Student: The target is an HPr family phosphocarrier protein from Eubacteriales: MKTYVIHLDTVQNLKDYLYMLGSFSFTGIVATDCANVQPEDILSLFDRCSDGTFVLMVQGCEEQVLESMEKYLEDCGLVCHNKKTA

The starting minibinder is: NNSPAQKKRDLKKLEAMNKDAKKAKRTADKVKASGSPKLLKELEAVLDKMRERHSLKELIRMAKSKDKEVRKLGKKVLRPIIEAITINIKASQ

Co-folded model of the target and the binder:
């Protein structure tokens, strides 16, 4: 239902993304031009997505978990929001 | 990626990244084998240095290069980086 544009530009970004996958309980997919990719299948993400940027579609998540996950994504700079939030 | 000059620049970047990726993977393997807190701190420092020195976006571009030599080396570098980060996260949990 909710979508996020994820940017994995740095090794730290990749670390924070992988931590998010293990820390928050949700279901989702990454939509690509060719096929849907599981969020944890990193090599497929990089093969199919341009420049480490992709769309995460969250299909199922409790609202409190989603709010916490969204804050985490913003705090880590994985979702481009404001240039000055870092 | 058809330029000889661009290929040379790409291979030079990849060799530097490969050196750091090998160190990260060796350190990560030691962390996985022992669980040592000192080795975990060392792994974190190696990954921090890589974060400061290299562009993941550039590595991904090179791993998808039309030039076979660049593409193969890029994928060779990328895999151990992902593995080292995965071990780092698991050891920290």
């Amino acid at each position: 239902m909710k979508t996020y544009v994820i940017h994995l530009d740095t090794v730290q970004n990749l670390k924070d993304y992988l931590y998010m996958l293990g820390s928050f309980s949700f279901t989702g997919i990454v939509a690509t031009d060719c096929a849907n990719v599981q969020p944890e299948d990193i090599l497929s993400l990089f093969d199919r997505c341009s420049d480490g940027t992709f769309v995460l579609m969250v299909q199922g998540c409790e609202e409190q978990v989603l709010e916490s996950m969204e804050k985490y994504l913003e705090d880590c700079g994985l979702v481009c929001h404001n240039k000055k939030t870092a | 990626n058809n330029s000889p000059a661009q290929k040379k620049r790409d291979l030079k970047k990849l060799e530097a990244m490969n050196k750091d990726a090998k160190k990260a993977k060796r350190t990560a393997d030691k962390v996985k084998a022992s669980g040592s807190p000192k080795l975990l701190k060392e792994l974190e420092a190696v990954l921090d240095k890589m974060r400061e020195r290299h562009s993941l976006k550039e590595l991904i571009r090179m791993a998808k290069s039309k030039d076979k030599e660049v593409r193969k080396l890029g994928k060779k570098v990328l895999r151990p980086i992902i593995e080292a980060i995965t071990i780092n996260i698991k050891a920290s949990q």

Tutor: All structures and binding changes here are computational predictions, unconfirmed by measurement.

Student: What happens to binding if the binder's Glu44 goes to Asn?

Tutor: Glu44 is in helix 2, with unknown contacts because the starting design has no reliable placement on the target. Predicted binding stays put, and the placement remains uncertain.

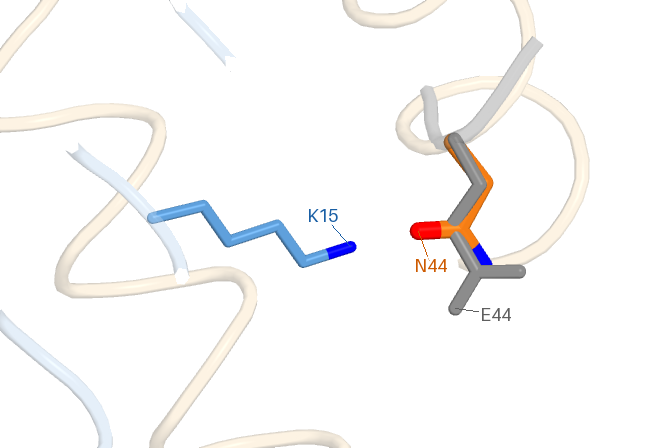
Glu44 to Asn with target Lys15, showing the old side chain in gray, the new in orange and the target in blue. Dashes in these pictures mark polar contacts in a single prediction; the text goes by what most predictions agree on, which may be fewer bonds.

Student: What does Lys64 to Arg, in helix 3, do to the interaction?

Tutor: Lys64's partners are likewise unknown. The predicted interaction holds, so Lys stays. Arg64 hydrogen-bonds to target Ser50 and rests against it, apparently to little benefit.

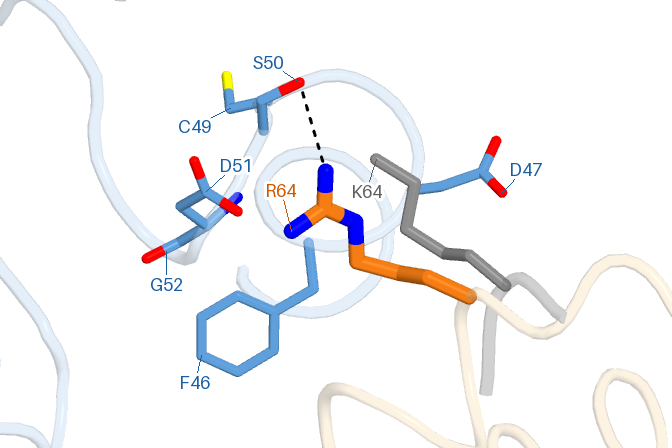
Lys64 to Arg, with target residues including Phe46, Asp47 and Ser50.

Student: Is Leu73 to Lys, in helix 4, favorable?

Tutor: It is predicted to be neutral. Lys73 makes no lasting contact with the target, which may be why.

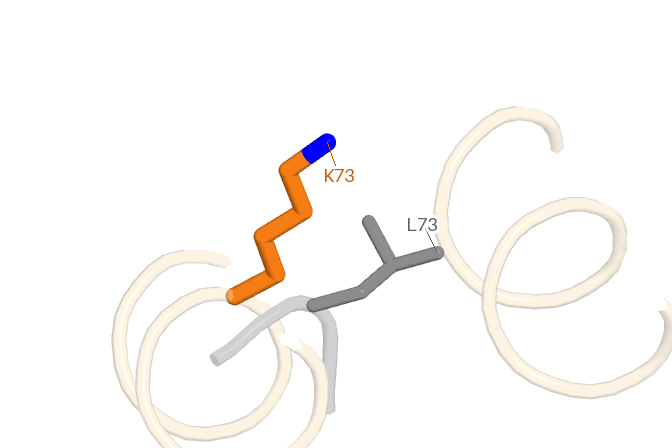
Leu73 to Lys, with no target residue close enough to draw.

Student: How do Ile60 to Lys and Leu78 to Asp, in helices 3 and 4, together change affinity?

Tutor: They are expected to lower it. The placement stays uncertain. Charges may spoil a hydrophobic surface, but neither substitution can be blamed alone.

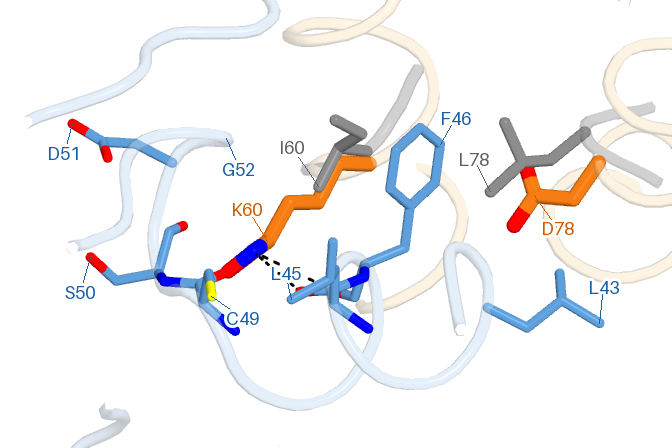
Ile60 to Lys and Leu78 to Asp, with target residues including Leu43, Phe46 and Ser50.

Student: What happens with Ile89 to Trp, in helix 4?

Tutor: Predicted binding decreases. The ring may be too bulky, though no dependable structure supports that.

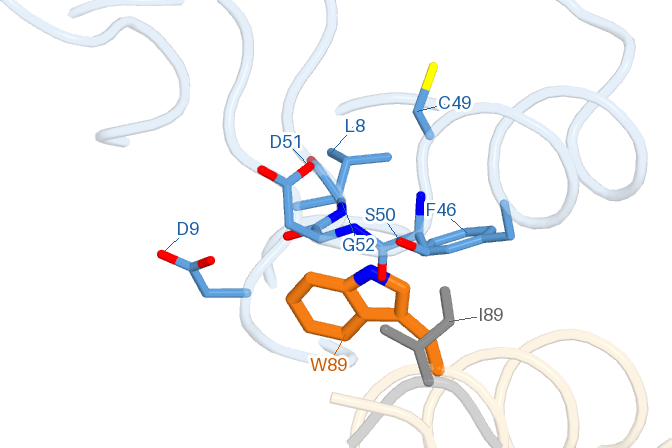
Ile89 to Trp, with the old binder overlaid on the new pose and target residues including Leu8, Asp9 and Phe46.

Student: What does Glu44 to Arg do?

Tutor: It loosens the modeled interaction, and the placement is still unresolved. Since Asn is tolerated here, added positive charge or length may matter more than losing the acid.

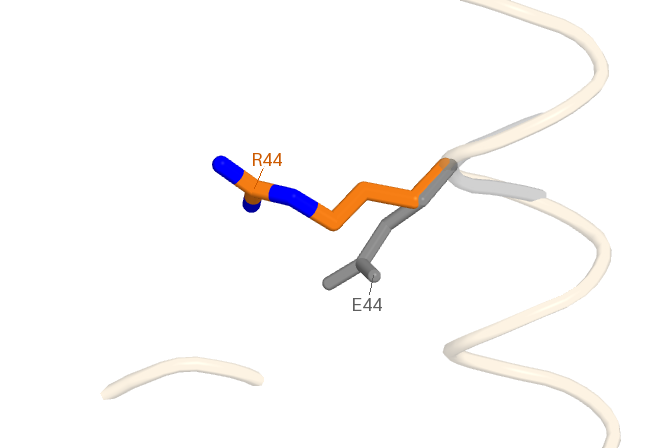
Glu44 to Arg, with the old binder overlaid on the new pose and no target residue near enough to draw.

Student: Is Leu56 to Ala, in helix 3, favorable alongside Lys75 to Phe, in helix 4?

Tutor: No, the pair is predicted to be unfavorable. There are no trustworthy contacts to explain it, and this variant cannot separate the substitutions.

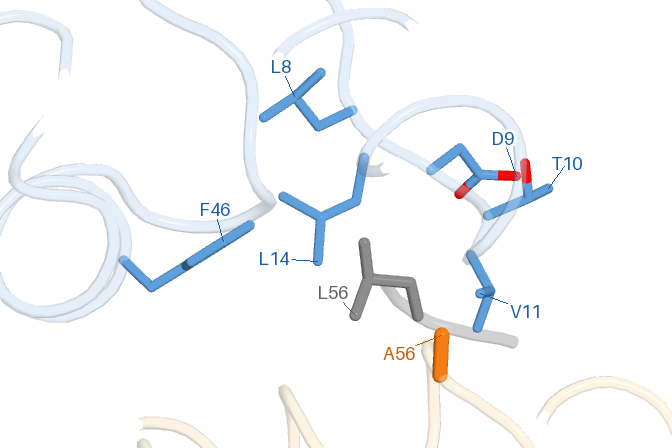
Leu56 to Ala, with target residues including Leu8, Leu14 and Phe46.

Student: How does Leu56 to Lys change affinity?

Tutor: The prediction is that it lowers it. The binder again lacks a clear placement, but this position may need a hydrophobic side chain.

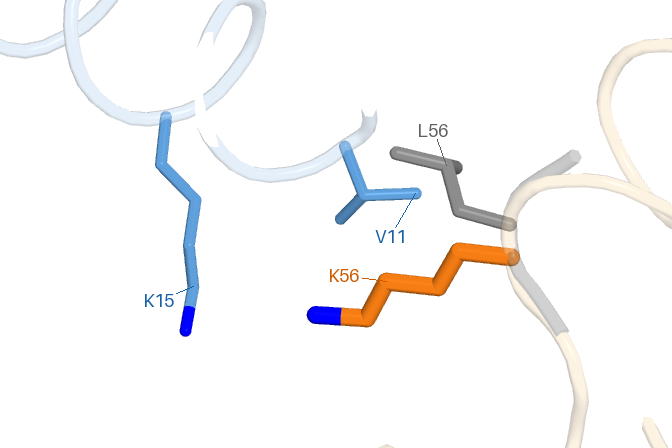
Leu56 to Lys, with target Val11 and Lys15 and the old binder overlaid on the new pose.

Student: What happens with Lys75 to Gln?

Tutor: Computed binding stays put. The charge seems dispensable, at least while the binder has no settled position.

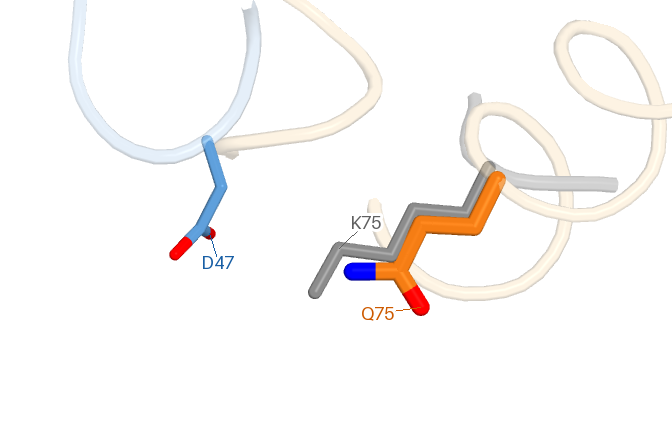
Lys75 to Gln, with target Asp47.

Student: Say what Arg79 to Lys, in helix 4, does.

Tutor: Nothing notable is predicted, perhaps because both are long and positive. The placement remains unclear, and the starting design is still the running best.

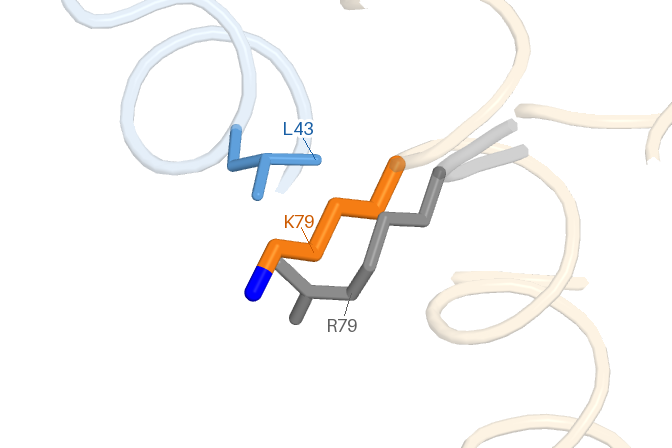
Arg79 to Lys, with target Leu43.

Student: Is Lys64 to Asn favorable?

Tutor: Yes, strongly so in the prediction, and this variant becomes the running best. Asn64 hydrogen-bonds to the backbone of target Phe46 and lies against target Ser50. A short amide probably fits this spot better than the longer, charged Lys or Arg.

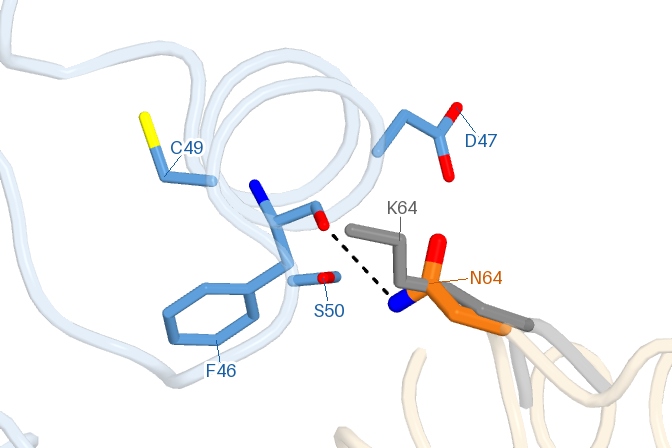
Lys64 to Asn, with target Phe46, Asp47, Cys49 and Ser50.

Student: With Asn64 carried forward, how does Leu56 to Thr change affinity?

Tutor: Leu56 now nestles against target Leu8, Asp9, Thr10 and Leu14, with a backbone-to-backbone hydrogen bond to Asp9. Thr sharply lowers predicted affinity. The binder loses its reliable placement, suggesting that a small polar residue cannot replace leucine as an anchor.

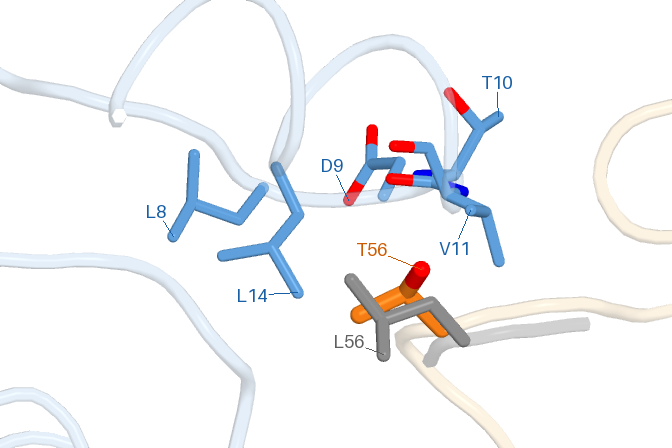
Leu56 to Thr, with target Leu8, Asp9, Thr10, Val11 and Leu14.

Student: What happens with Arg51 to Ile?

Tutor: Arg51, in helix 2, touches target Gln12 and hydrogen-bonds to it. Predicted binding increases greatly, and Ile51 joins the running best. It sits against target Val11 as well as Gln12, so nonpolar packing seems worth more here than the hydrogen bond. Elsewhere, binder Leu56 reaches target Phe46 but loses its backbone bond, and binder Ile89 leaves target Lys15.

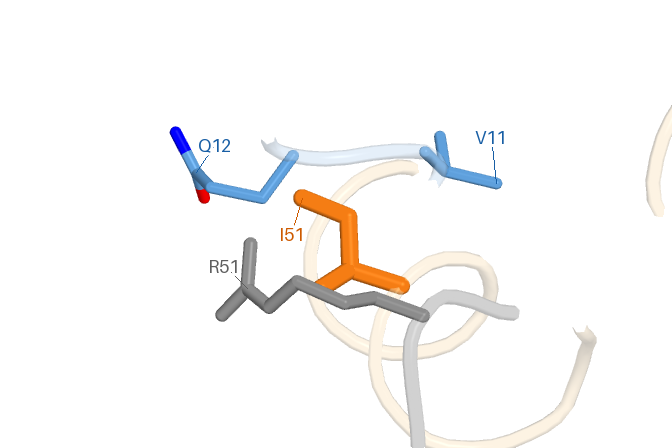
Arg51 to Ile, with target Val11 and Gln12.

Student: What does Leu56 to Ala do on its own?

Tutor: Leu56 contacts target Leu8, Asp9, Thr10, Val11, Leu14 and Phe46. Ala loosens the modeled interaction. It regains the backbone bond to target Asp9 but packs against only Thr10 and Val11. A methyl group is probably too short to fill this hydrophobic site.

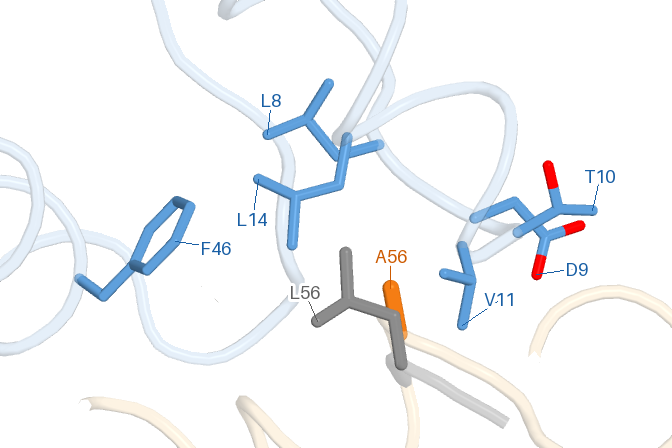
Leu56 to Ala, with target residues including Thr10, Val11, Leu14 and Phe46.

Student: Is Ile51 to Val together with Ile82 to Thr favorable?

Tutor: Ile51 touches target Val11 and Gln12, while Ile82, in helix 4, touches target Ile42 and Leu43. Yes, the pair is predicted to be favorable, and both enter the running best. Val51 keeps the same partners, and Thr82 keeps only Ile42.

Binder Asp48 gains a salt bridge to target Lys15, binder Leu78 reaches target Ile42, and binder Leu56 trades contact with target Val11 for the backbone bond to Asp9. Smaller side chains may let the helices seat better, but neither substitution can take sole credit.

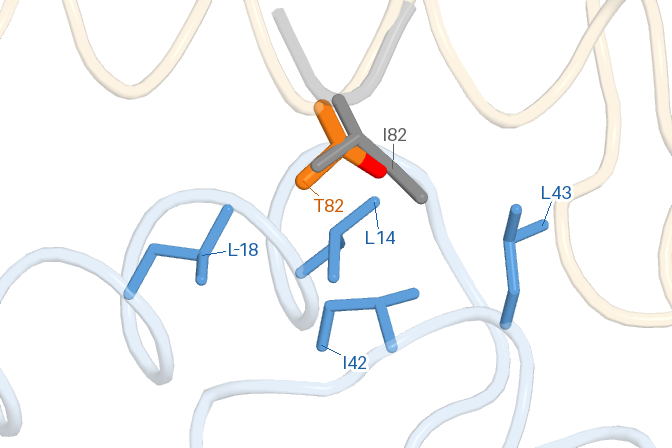
Ile82 to Thr, with target Leu14, Leu18, Ile42 and Leu43.

Student: How does Asn64 to Gln change affinity?

Tutor: Asn64 bonds to the target's Phe46 backbone and touches its Ser50. Gln is expected to lower affinity. It hydrogen-bonds to the backbones of target Phe46 and Cys49, but neither it nor binder Ile60 rests on Ser50. The extra length may cost more in close packing than it earns in bonding.

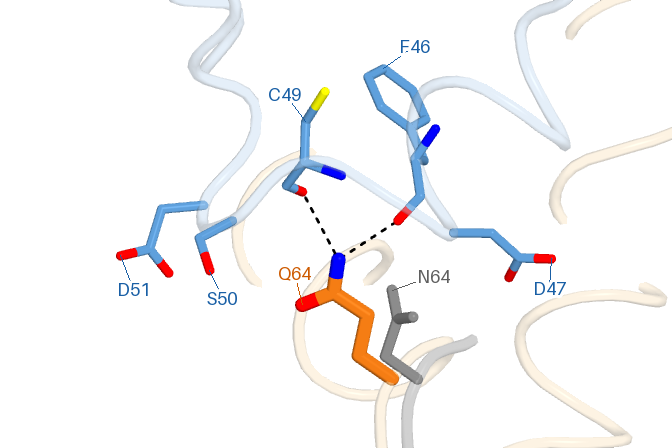
Asn64 to Gln, with target residues including Phe46, Cys49 and Ser50.

Student: What happens with Asp48 to Trp?

Tutor: Asp48, in helix 2, forms the salt bridge to target Lys15. Predicted binding decreases steeply. Trp48 finds no stable partner, and binder Leu56 loses its backbone bond while regaining target Val11. Giving up the charge pair for unused bulk is a likely cause.

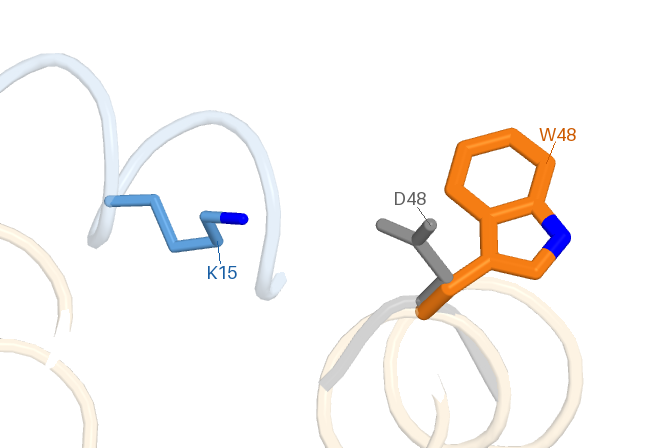
Asp48 to Trp, with target Lys15.

Student: Say what Leu56 to Met does.

Tutor: Leu56 lies against target Leu8, Asp9, Thr10, Leu14 and Phe46 and bonds to the Asp9 backbone. Met greatly loosens the predicted interaction. It keeps that bond but loses packing with target Leu8 and Asp9, and binder Leu78 parts from target Ile42. Hydrophobicity alone seems insufficient without leucine's branched shape.

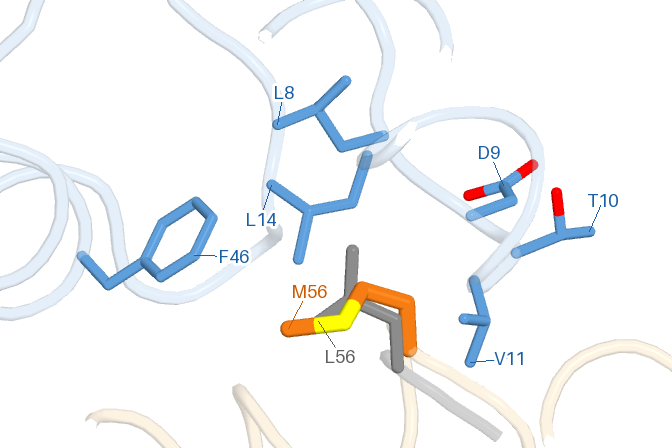
Leu56 to Met, with target residues including Leu8, Asp9, Leu14 and Phe46.

Student: Is His54 to Tyr together with Thr82 to Leu favorable?

Tutor: His54, in a loop, only grazes target Val11, and Thr82 touches target Ile42. No, the pair is predicted to be highly unfavorable. Tyr54 still just brushes Val11, while Leu82 contacts target Leu14, Ile42 and Leu43. Binder Leu78 loses target Ile42, and binder Leu56 gains target Val11. Leu82 may crowd its neighbors, though Tyr54 could also contribute.

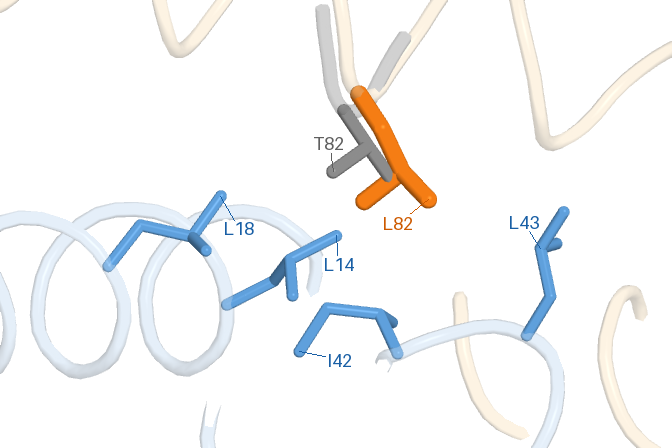
Thr82 to Leu, with target Leu14, Leu18, Ile42 and Leu43.

Student: Which variant ranks best overall?

Tutor: The one combining Arg51 to Val, Lys64 to Asn and Ile82 to Thr. It has a confidently modeled interface and is predicted to bind far better than the start: NNSPAQKKRDLKKLEAMNKDAKKAKRTADKVKASGSPKLLKELEAVLDKMVERHSLKELIRMANSKDKEVRKLGKKVLRPITEAITINIKASQ

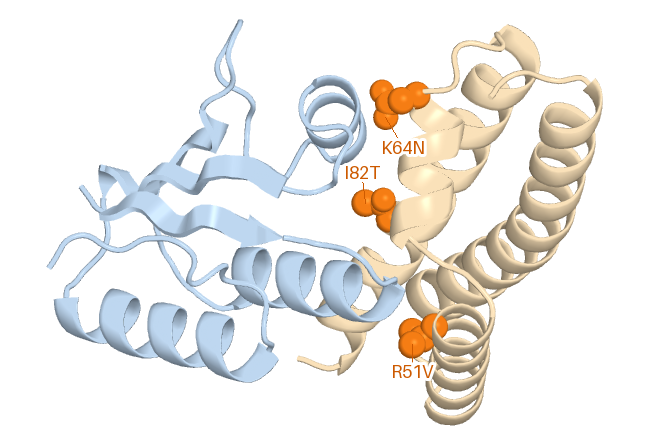
The final complex, with the target pale blue, the binder pale orange and side chains that differ from the start as orange spheres.

Student: What does this target want from a binder?

Tutor: The predictions favor leucine at binder position 56, filling the site around target Leu8, Leu14 and Phe46. They also favor a short amide at 64 for the target's Phe46 backbone, an acid at 48 facing its Lys15, and a branched nonpolar residue at 51 against its Val11 and Gln12. A small residue at 82 looks suitable, though that evidence comes only from paired substitutions.

Binder Ile60, Leu78, Ile85 and Ile89 extend the hydrophobic face over target residues including Leu18, Tyr19, Ile42, Leu43 and Phe46. Binder Lys57 adds a backbone bond to target Asp9. Binder Lys75 pairs with target Asp47 and binder Arg79 leans on target Leu43, although mild substitutions at these two are neutral in the starting design.

The predictions argue against shrinking, charging or unbranching Leu56, lengthening Asn64, placing Trp at 48 or 89 or Arg at 44, and charging 60 and 78 together. Close fit appears to matter more than simply adding contacts.